Shaping a minibinder for muramoyltetrapeptide carboxypeptidase

The binder covers a mostly helical surface of muramoyltetrapeptide carboxypeptidase from Heyndrickxia, where alanine, leucine and aromatic side chains lie beside charged residues on nearby loops and a strand.

Target sequence: MRKGKRLQAGDTIGLVAPASPVSIERIQTAIAILRRLGFRVKTGESAGKVYGGYMAGTPLERAADLHAMFADDDVRAILCLRGGYGAPQILPYLDFEWIRENPKLFIGYSDITALHIAFQQKCGLATIHGPMAAVEFIKEDDLSVQSLLQLASTGVPAGSYTGEAWSEGAVTAPLTGGNLSLICALMGTPFEIDTSGKILFLEEVHEEPYAIDRMLTQLQLSGKLDDASGFVLGQWTDCEPEAYADGFTAQEVLEKFFCGIGKPVLAGIQSGHGTPNLALPLGIPATLDTAGQRLHFCETIVAE

Starting minibinder, 76 residues: SKFDFSGMTNAQKAAAVKIVSKQYFKIKFILLKNKEVRERGDEESEDYLTDAEVAILEAIADFLADLAFELQDSIQ

Here is the predicted structure of the unmutated complex.
């Protein structure tokens, strides 16, 4: 995997909005926080723009911001401002060969899952599922922010990630995945996830249990669950039923798919749309060990 | 449409989108560097552009954006 250089005090962070818009006030708050943490900041041109109400500029404008940050020798790491919607629309415009030759730390989650998958599979670029500048940083979620800064500066997490064993086993394989909805939205496209021989990380927010069931059924029928070597289940935030009473919970849906799957499964990893949202390296080998109830990384996410 | 893509396959159109987008990204980066230089008042920088140069590059970028969007829209 190609890797960005580590992030150090005094380095420049490039802020981008590949998905939904962020108010100028929130952008300025995020910049002030990053400067207090000891970084210089450059902000993408589309940040603060509104296109169609829910996107931070046209797809090409948002893609141009990504390319500008990868091209700028002063920018050490690229940090997304927020998720929302819009990242999948960028994918046809990206120059993946050029990004492959210009690796940098790339950080985000939620809608940003579409970019993580594409960068891993098209560029061979290791990336970070992690806190975003207009989300955890402005909410002063210190544990989440410190997990990211530790990972980005040293290349390794502060420790292992603990979870509950739902299906016994151990495996070492590259970690991939992210938001369930975004994984499913790209099925059948040139940008669909490849789970073959990988550990699949899944998290979700604001989806009812029947929608989660539908999406996991899609992954099962398409062979994506069978192709994976193991599973890490993150946070399932605000996923209670709203359309019916006395039915399956999100927990029960997940147990149906994963408890008897015959591969290692850890649940309850503190990454996703909850608090804390611990930073996870993506694309590098992870060791999933259910006997130890932990996920850990021996390989660094950074070059140098 | 002001462009004629007849005779192109979907694969050729997708490849053309990437070529056109690459040129668009290069021009946008040049314009961005000029904006940074102007904000700090460094008119001796090699990244400095005159108002006339900016206008030409913006016109080219607009053309490339239109072309990239119409190519992408034409993929069936």
């Amino acid at each position: 995997m190609r890797k960005g250089k580590r992030l150090q005090a005094g380095d420049t962070i490039g802020l981008v909005a590949p998905a939904s818009p962020v108010s100028i006030e929130r952008i300025q708050t995020a910049i002030a926080i990053l400067r207090r943490l000891g970084f210089r900041v450059k902000t993408g041109e589309s940040a603060g723009k509104v296109y169609g109400g829910y996107m931070a500029g046209t797809p090409l404008e948002r893609a141009a911001d990504l390319h500008a940050m990868f091209a700028d020798d002063d920018v050490r790491a690229i940090l997304c401002l927020r998720g929302g919607y819009g990242a999948p629309q960028i994918l046809p415009y990206l120059d993946f060969e050029w990004i492959r030759e210009n690796p940098k730390l790339f950080i985000g989650y939620s809608d940003i899952t579409a970019l993580h998958i594409a960068f891993q599979q098209k560029c061979g670029l290791a990336t970070i599922h992690g806190p975003m500048a207009a989300v955890e940083f402005i909410k002063e979620d210190d544990l989440s922010v410190q997990s990211l800064l530790q990972l980005a500066s040293t290349g390794v997490p502060a420790g292992s990630y603990t979870g509950e064993a739902w299906s016994e086993g151990a495996v070492t394989a590259p970690l991939t995945g992210g938001n369930l909805s975004l994984i499913c939205a790209l099925m059948g496209t040139p940008f669909e996830i490849d789970t073959s021989g990988k550990i699949l990380f899944l998290e979700e927010v604001h989806e009812e249990p029947y929608a989660i069931d539908r999406m996991l059924t899609q992954l099962q029928l398409s062979g994506k669950l069978d192709d994976a070597s193991g599973f890490v289940l993150g946070q399932w935030t605000d996923c209670e039923p709203e359309a019916y009473a006395d039915g399956f919970t999100a927990q029960e849906v997940l147990e149906k798919f994963f408890c008897g799957i015959g591969k290692p499964v850890l649940a309850g990893i503190q990454s996703g749309h909850g608090t804390p949202n611990l930073a996870l390296p993506l694309g590098i080998p992870a060791t999933l060990d259910t006997a130890g109830q932990r996920l850990h990384f021996c390989e660094t996410i950074v070059a140098e | 449409s002001k462009f004629d893509f007849s005779g192109m396959t979907n694969a050729q159109k997708a490849a053309a989108v990437k070529i056109v987008s690459k040129q668009y990204f290069k021009i946008k980066f040049i314009l961005l560097k000029n904006k940074e230089v102007r904000e700090r008042g460094d008119e001796e920088s090699e990244d400095y552009l005159t108002d006339a140069e900016v206008a030409i590059l913006e016109a080219i970028a607009d053309f490339l954006a239109d072309l990239a969007f119409e190519l992408q829209d034409s993929i069936q």

All structures and binding effects here are computed, not measured. Each step alters the parent, the best design so far, and every substitution is in the binder.

Binder Lys35, on helix 1, forms a salt bridge with target Glu45. Is Lys35Asn affinity-enhancing, affinity-reducing or neutral? Neutral, by prediction, so the parent stays. Asn35 hydrogen bonds to the same glutamate, and binder Lys28 picks up a salt bridge to it, which may make up for the one lost.

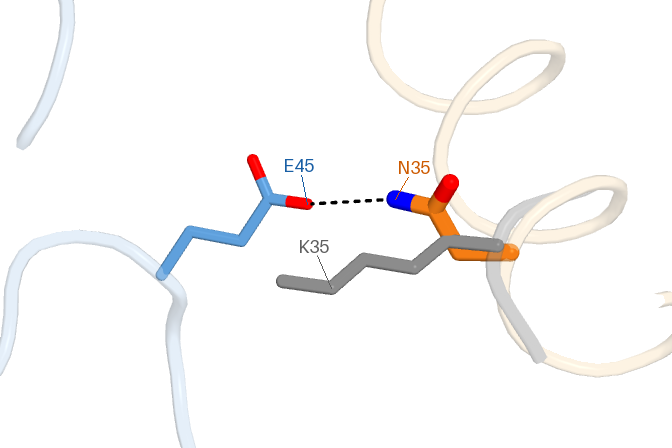
Lys35Asn beside target Glu45, with the old side chain gray, the new one orange and the target residue blue. Each close-up shows one of several predicted models, with close polar atoms joined by dashes; the text counts only contacts that most of the models share.

Binder Ala65, on helix 2, grazes target Leu60. Is the Ala65Phe variant at least as good as the parent? No, its predicted binding falls short, and it is dropped. The ring rests against target Thr58 and Leu60, and binder Lys33 gains a salt bridge to target Asp72. These added contacts do not explain the loss.

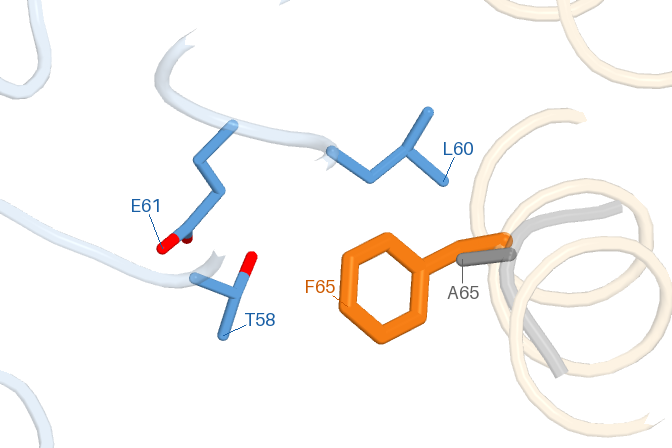
Ala65Phe with target Thr58, Leu60 and Glu61.

Binder Leu32 leans on target Glu45, while binder Val54 has no lasting contact with the target. How does Leu32Arg/Val54Lys rate as a change to binding? Most likely neutral in the model, and neither substitution is kept. Arg32 forms a salt bridge with target Asp65 and lies against target Ala68, while Lys54 stays unengaged. The new contacts may simply balance the old.

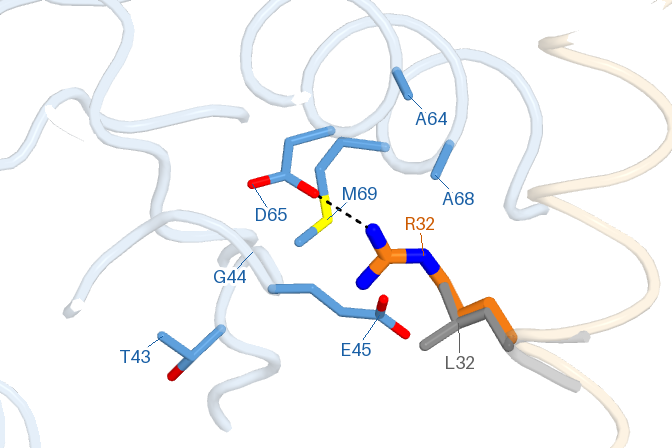
Leu32Arg among target residues including Glu45, Asp65 and Ala68.

Binder Phe29 covers target Ala68, Ala71 and Asp72, and binder Phe69 meets target Leu60 and Tyr93. How would binding shift with Phe29Met/Phe69Arg? It is expected to stay about level, so the parent remains. Met29 keeps both alanine contacts, while Arg69 only brushes the tyrosine. Binder Leu32 leaves target Glu45, and target Lys42 loses both its salt bridge to binder Glu36 and its like-charged neighbor, binder Lys33. Neither ring appears indispensable.

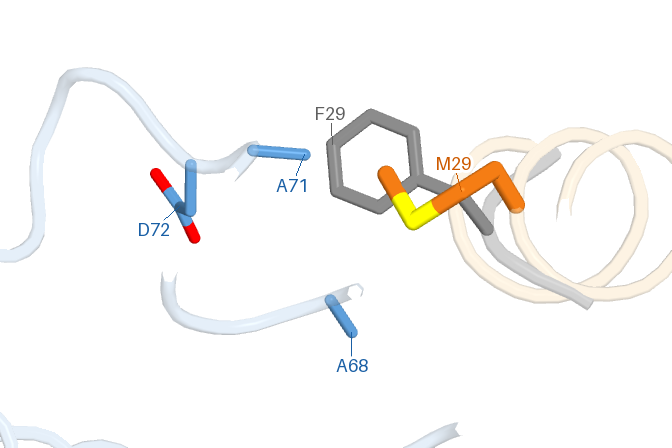
Phe29Met with target Ala68, Ala71 and Asp72.

Binder Lys22, on helix 1, makes a salt bridge with target Asp95. What does Lys22Arg do to affinity? It raises predicted affinity, and the variant becomes the parent. Arg22 keeps the same partner, so the gain may come from geometry: its broad guanidinium group can hydrogen bond to both oxygens of a carboxylate.

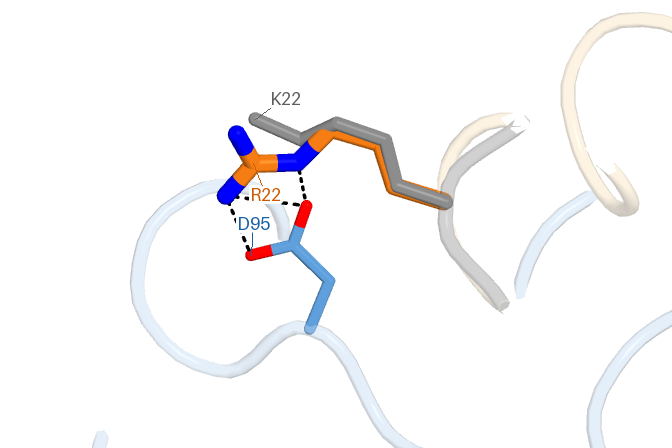
Lys22Arg beside target Asp95.

Binder Glu44 sits in a loop without a regular target partner. Does Glu44Asp class as enhancing, reducing or neutral for affinity? Neutral, as computed, and it is not kept. Asp44 finds no partner either, and shortening a side chain outside the interface while keeping its charge presumably changes little.

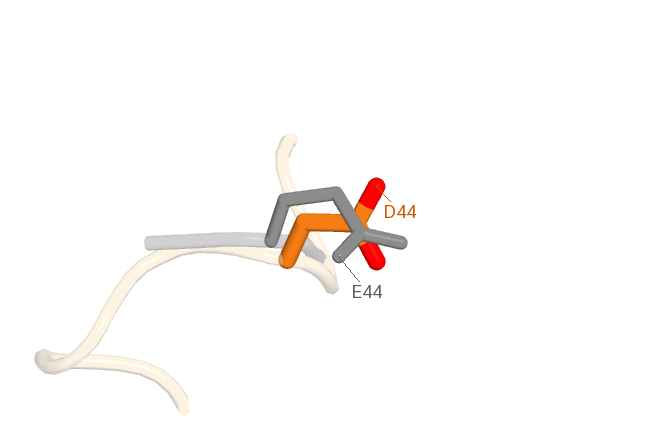
Glu44Asp, with no target residue near enough to draw.

Binder Arg22 pairs with target Asp95, and binder Ala68 lightly touches target Leu60 and Tyr93. Does Arg22Asp/Ala68Ser clear the bar set by the parent? No, predicted binding falls far short, and the pair is discarded. The variant cannot be placed reliably on the target. Facing one aspartate with another plausibly turns attraction into repulsion, though the polar serine may contribute.

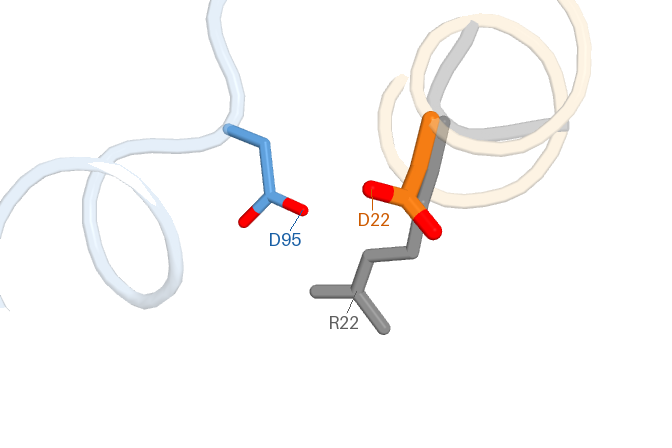
Arg22Asp near target Asp95, with the variant laid onto the parent's pose.

Binder Phe25 nestles among target Leu60, Ala63, Ala64, His67 and Tyr93, and a helical turn away binder Phe29 covers target Ala68, Ala71 and Asp72. How does Phe25Met/Phe29Asn rate? Very harmful to predicted binding, so the parent stands. Met25 retains only target Ala63, Ala64 and His67, and Asn29 disengages. New packing of binder Val17 on target Pro92 and binder Arg22 on target Asp95 apparently cannot replace the lost nonpolar coverage.

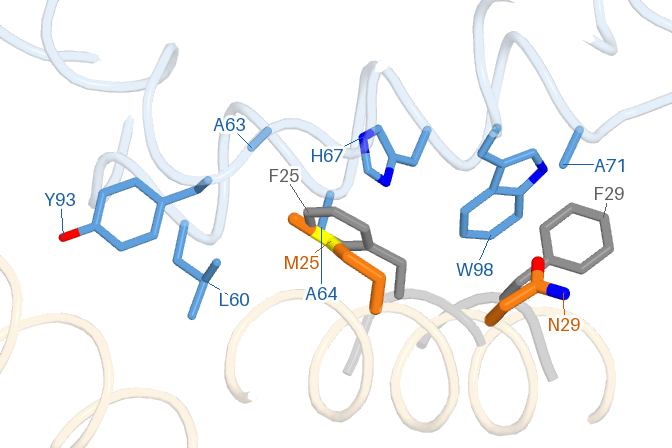
Phe25Met/Phe29Asn with target residues including Leu60, His67, Ala71 and Tyr93.

In this parent, binder Phe69 only skims target Tyr93, and binder Glu70 has no stable contact. How would binding shift with Phe69Glu/Glu70Asp? It is predicted to strengthen, and both substitutions carry forward. Glu69 brushes target Thr58, Leu60 and Tyr93, while Asp70 stays free. Replacing an underused hydrophobic ring with a polar group may help, but the contacts offer no clear explanation.

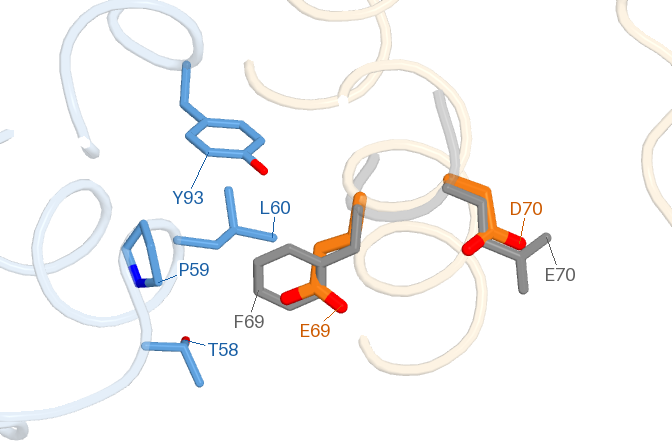
Phe69Glu/Glu70Asp with target Thr58, Pro59, Leu60 and Tyr93.

Binder Tyr24 rests on target Leu60, and binder Glu36 forms a salt bridge with target Lys42 close to the like-charged target Asp72. What does Tyr24Met/Glu36Tyr do to affinity? It lowers predicted affinity sharply and is rejected. No dependable bound arrangement emerges. Losing the aromatic packing, the charge pair or both could be responsible.

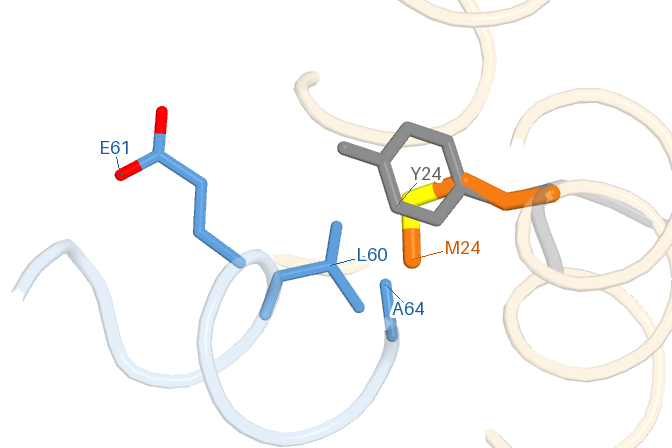
Tyr24Met near target Leu60, Glu61 and Ala64, with the variant laid onto the parent's pose.

Binder Val17 sits against target Tyr93, and binder Ala65 just reaches target Leu60. Is Val17Trp/Ala65Met affinity-enhancing, affinity-reducing or neutral? Strongly affinity-reducing, by prediction, so the parent is unchanged. The variant's position on the target is uncertain. Both side chains grow and may crowd the interface, which would fit the earlier loss with Ala65Phe.

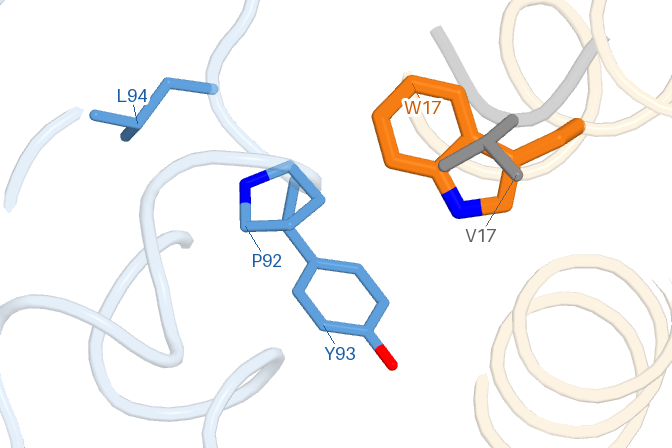
Val17Trp with target Pro92, Tyr93 and Leu94.

Binder Arg22 bridges to target Asp95, while binder Ala68 grazes target Leu60 and Tyr93. Does Arg22Lys/Ala68Met at least match the parent? No, its computed binding is far weaker, and it is set aside. Lys22 touches the aspartate without a salt bridge, and Met68 presses against target Leu60 and Tyr93. Undoing the arginine gain probably explains part of the drop, and the bulkier methionine may add to it.

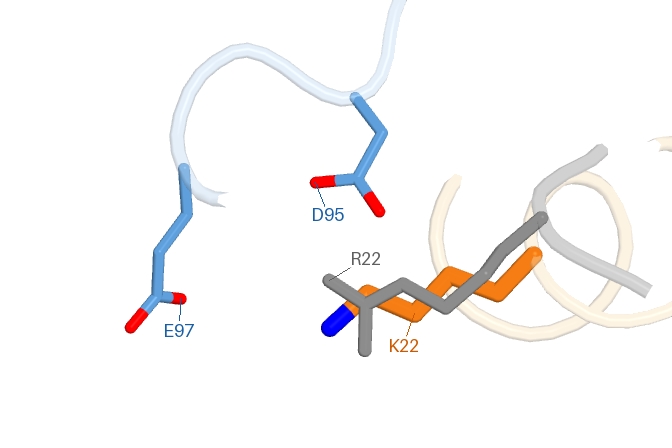
Arg22Lys with target Asp95 and Glu97.

Binder Phe25 spans target Leu60, Ala63, Ala64, His67 and Tyr93, and binder Lys35 pairs with target Glu45. How does Phe25Asn/Lys35Arg rate for binding? Harmful, the prediction suggests, and it is not adopted. Asn25 touches and hydrogen bonds to target His67 but loses the ring's other partners, while binder Tyr24 gains contact with target Ala64. Since Arg35 preserves the salt bridge, the missing ring is the likelier cause.

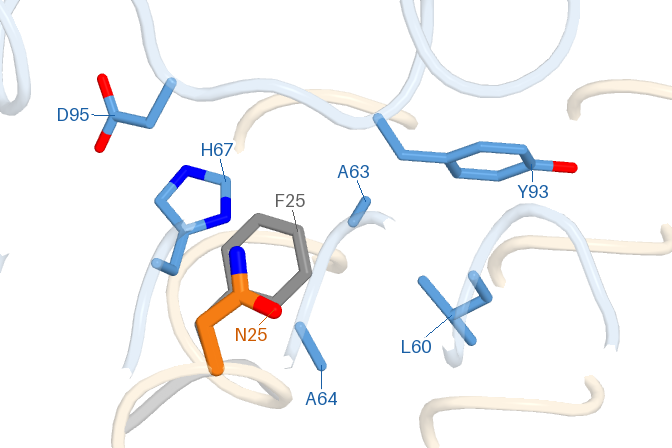
Phe25Asn with target residues including Leu60, Ala64, His67 and Tyr93.

Binder Leu32 lies against target Glu45. How would binding shift with Leu32Arg alone? It is not expected to move appreciably, so leucine stays. Arg32 now hydrogen bonds to the backbone of target Thr43, and binder Lys28 meets target Ala64. Arginine has found different partners in different backgrounds without a gain, suggesting a tolerant position.

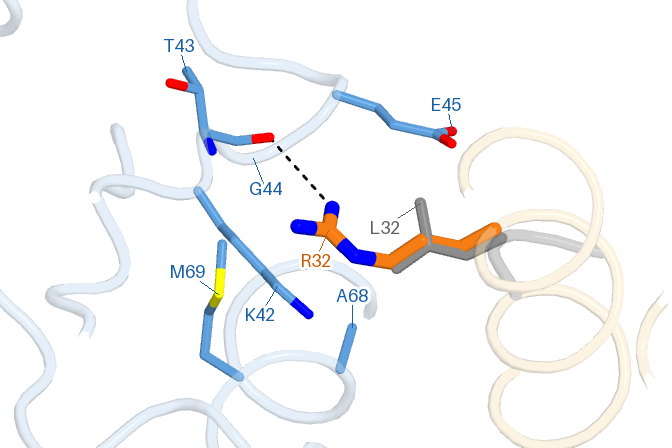
Leu32Arg with target residues including Thr43, Glu45 and Ala68.

Binder Glu36 has a salt bridge to target Lys42 but also sits near the negative charge of target Asp72. What does Glu36Leu do to affinity? It greatly lowers modelled affinity, and glutamate is retained. Leu36 makes no lasting contact. The salt bridge seems to be worth more than relief from nearby like charges, even though binder Lys33 is also no longer close to target Lys42.

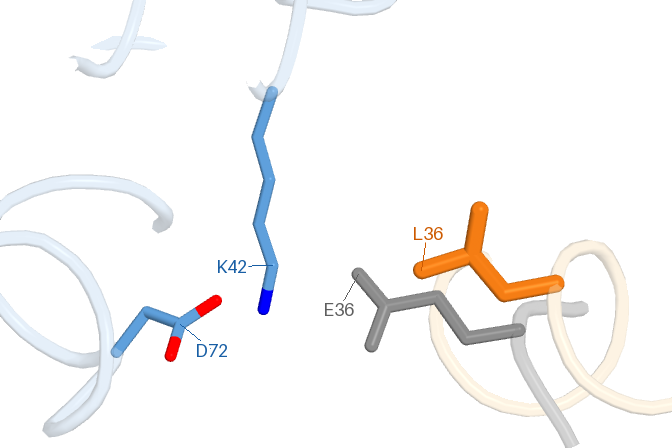
Glu36Leu with target Lys42 and Asp72.

Binder Phe29 lies over target Ala68, Ala71 and Asp72, and binder Gln72 rests on target Pro92 and Tyr93. Is Phe29Val/Gln72Met enhancing, reducing or neutral for affinity? Enhancing, by prediction, and it becomes the parent. Val29 contacts target Ala68 and Trp98, and Met72 keeps the glutamine's partners. Binder Phe25 and Lys26 also reach that tryptophan, binder Tyr24 adds target Ala64, and binder Lys33 leaves the vicinity of target Lys42. Valine may let helix 1 settle closer, and methionine may better suit the nonpolar rings, but their effects cannot be separated.

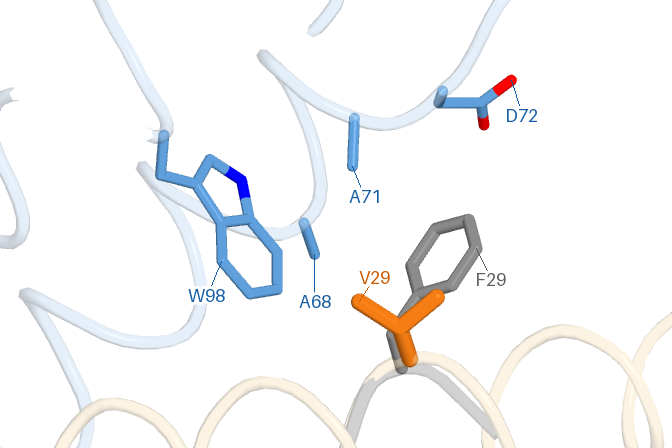
Phe29Val with target Ala68, Ala71, Asp72 and Trp98.

Binder Tyr24 now covers target Leu60 and Ala64, and binder Phe25 is surrounded by target Leu60, Ala63, Ala64, His67, Tyr93, Asp95 and Trp98. Does Tyr24Glu/Phe25Tyr measure up to the parent? No, predicted binding falls far below it, and the pair is dropped. No reliable complex is found. A charge beside nonpolar residues, a hydroxyl in a snug site, or both may be to blame.

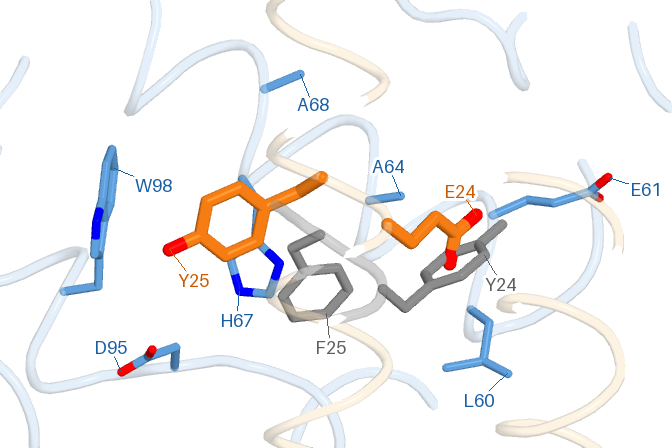
Tyr24Glu/Phe25Tyr laid onto the parent's pose, with target residues including Leu60, Glu61, His67 and Trp98.

The best design overall carries Lys22Arg/Phe29Val/Phe69Glu/Glu70Asp/Gln72Met. It is predicted to bind far better than the start, with a confidently modelled interface.

Final sequence: SKFDFSGMTNAQKAAAVKIVSRQYFKIKVILLKNKEVRERGDEESEDYLTDAEVAILEAIADFLADLAEDLMDSIQ

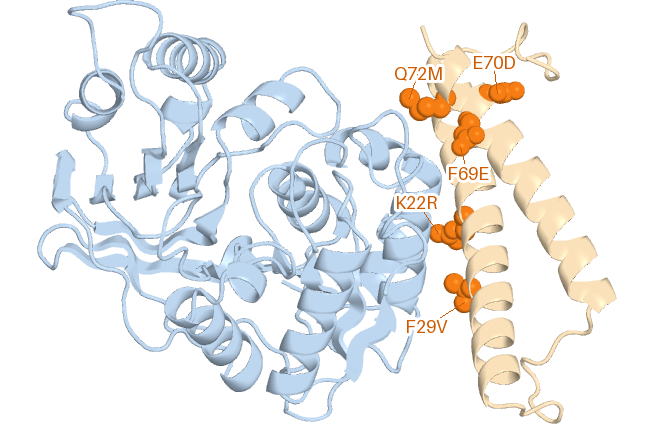
The whole final complex, with the target pale blue, the binder pale orange and side chains that differ from the start as orange spheres.

What does this target want from a binder? The predictions favor a nonpolar center on helix 1, flanked by salt bridges. Binder Phe25 fills the site between target Leu60, His67, Tyr93 and Trp98, supported by binder Tyr24, Val17 and a nonpolar residue at 29. Valine there does best, in company with binder Met72 against target Pro92 and Tyr93. The clearest individual preferences are binder Arg22, which ends up bridging target Asp95 and Glu97, and binder Glu36 opposite target Lys42. Binder positions 32 and 35 tolerate some polar replacements, and 69 needs no ring.

The predictions disfavor removing the charge at binder position 36 or placing a bulky residue at 65. On the less certain evidence of paired substitutions, they also argue against replacing binder Tyr24 or Phe25, enlarging positions 17 or 68, and putting an acid at 22 or asparagine at 29.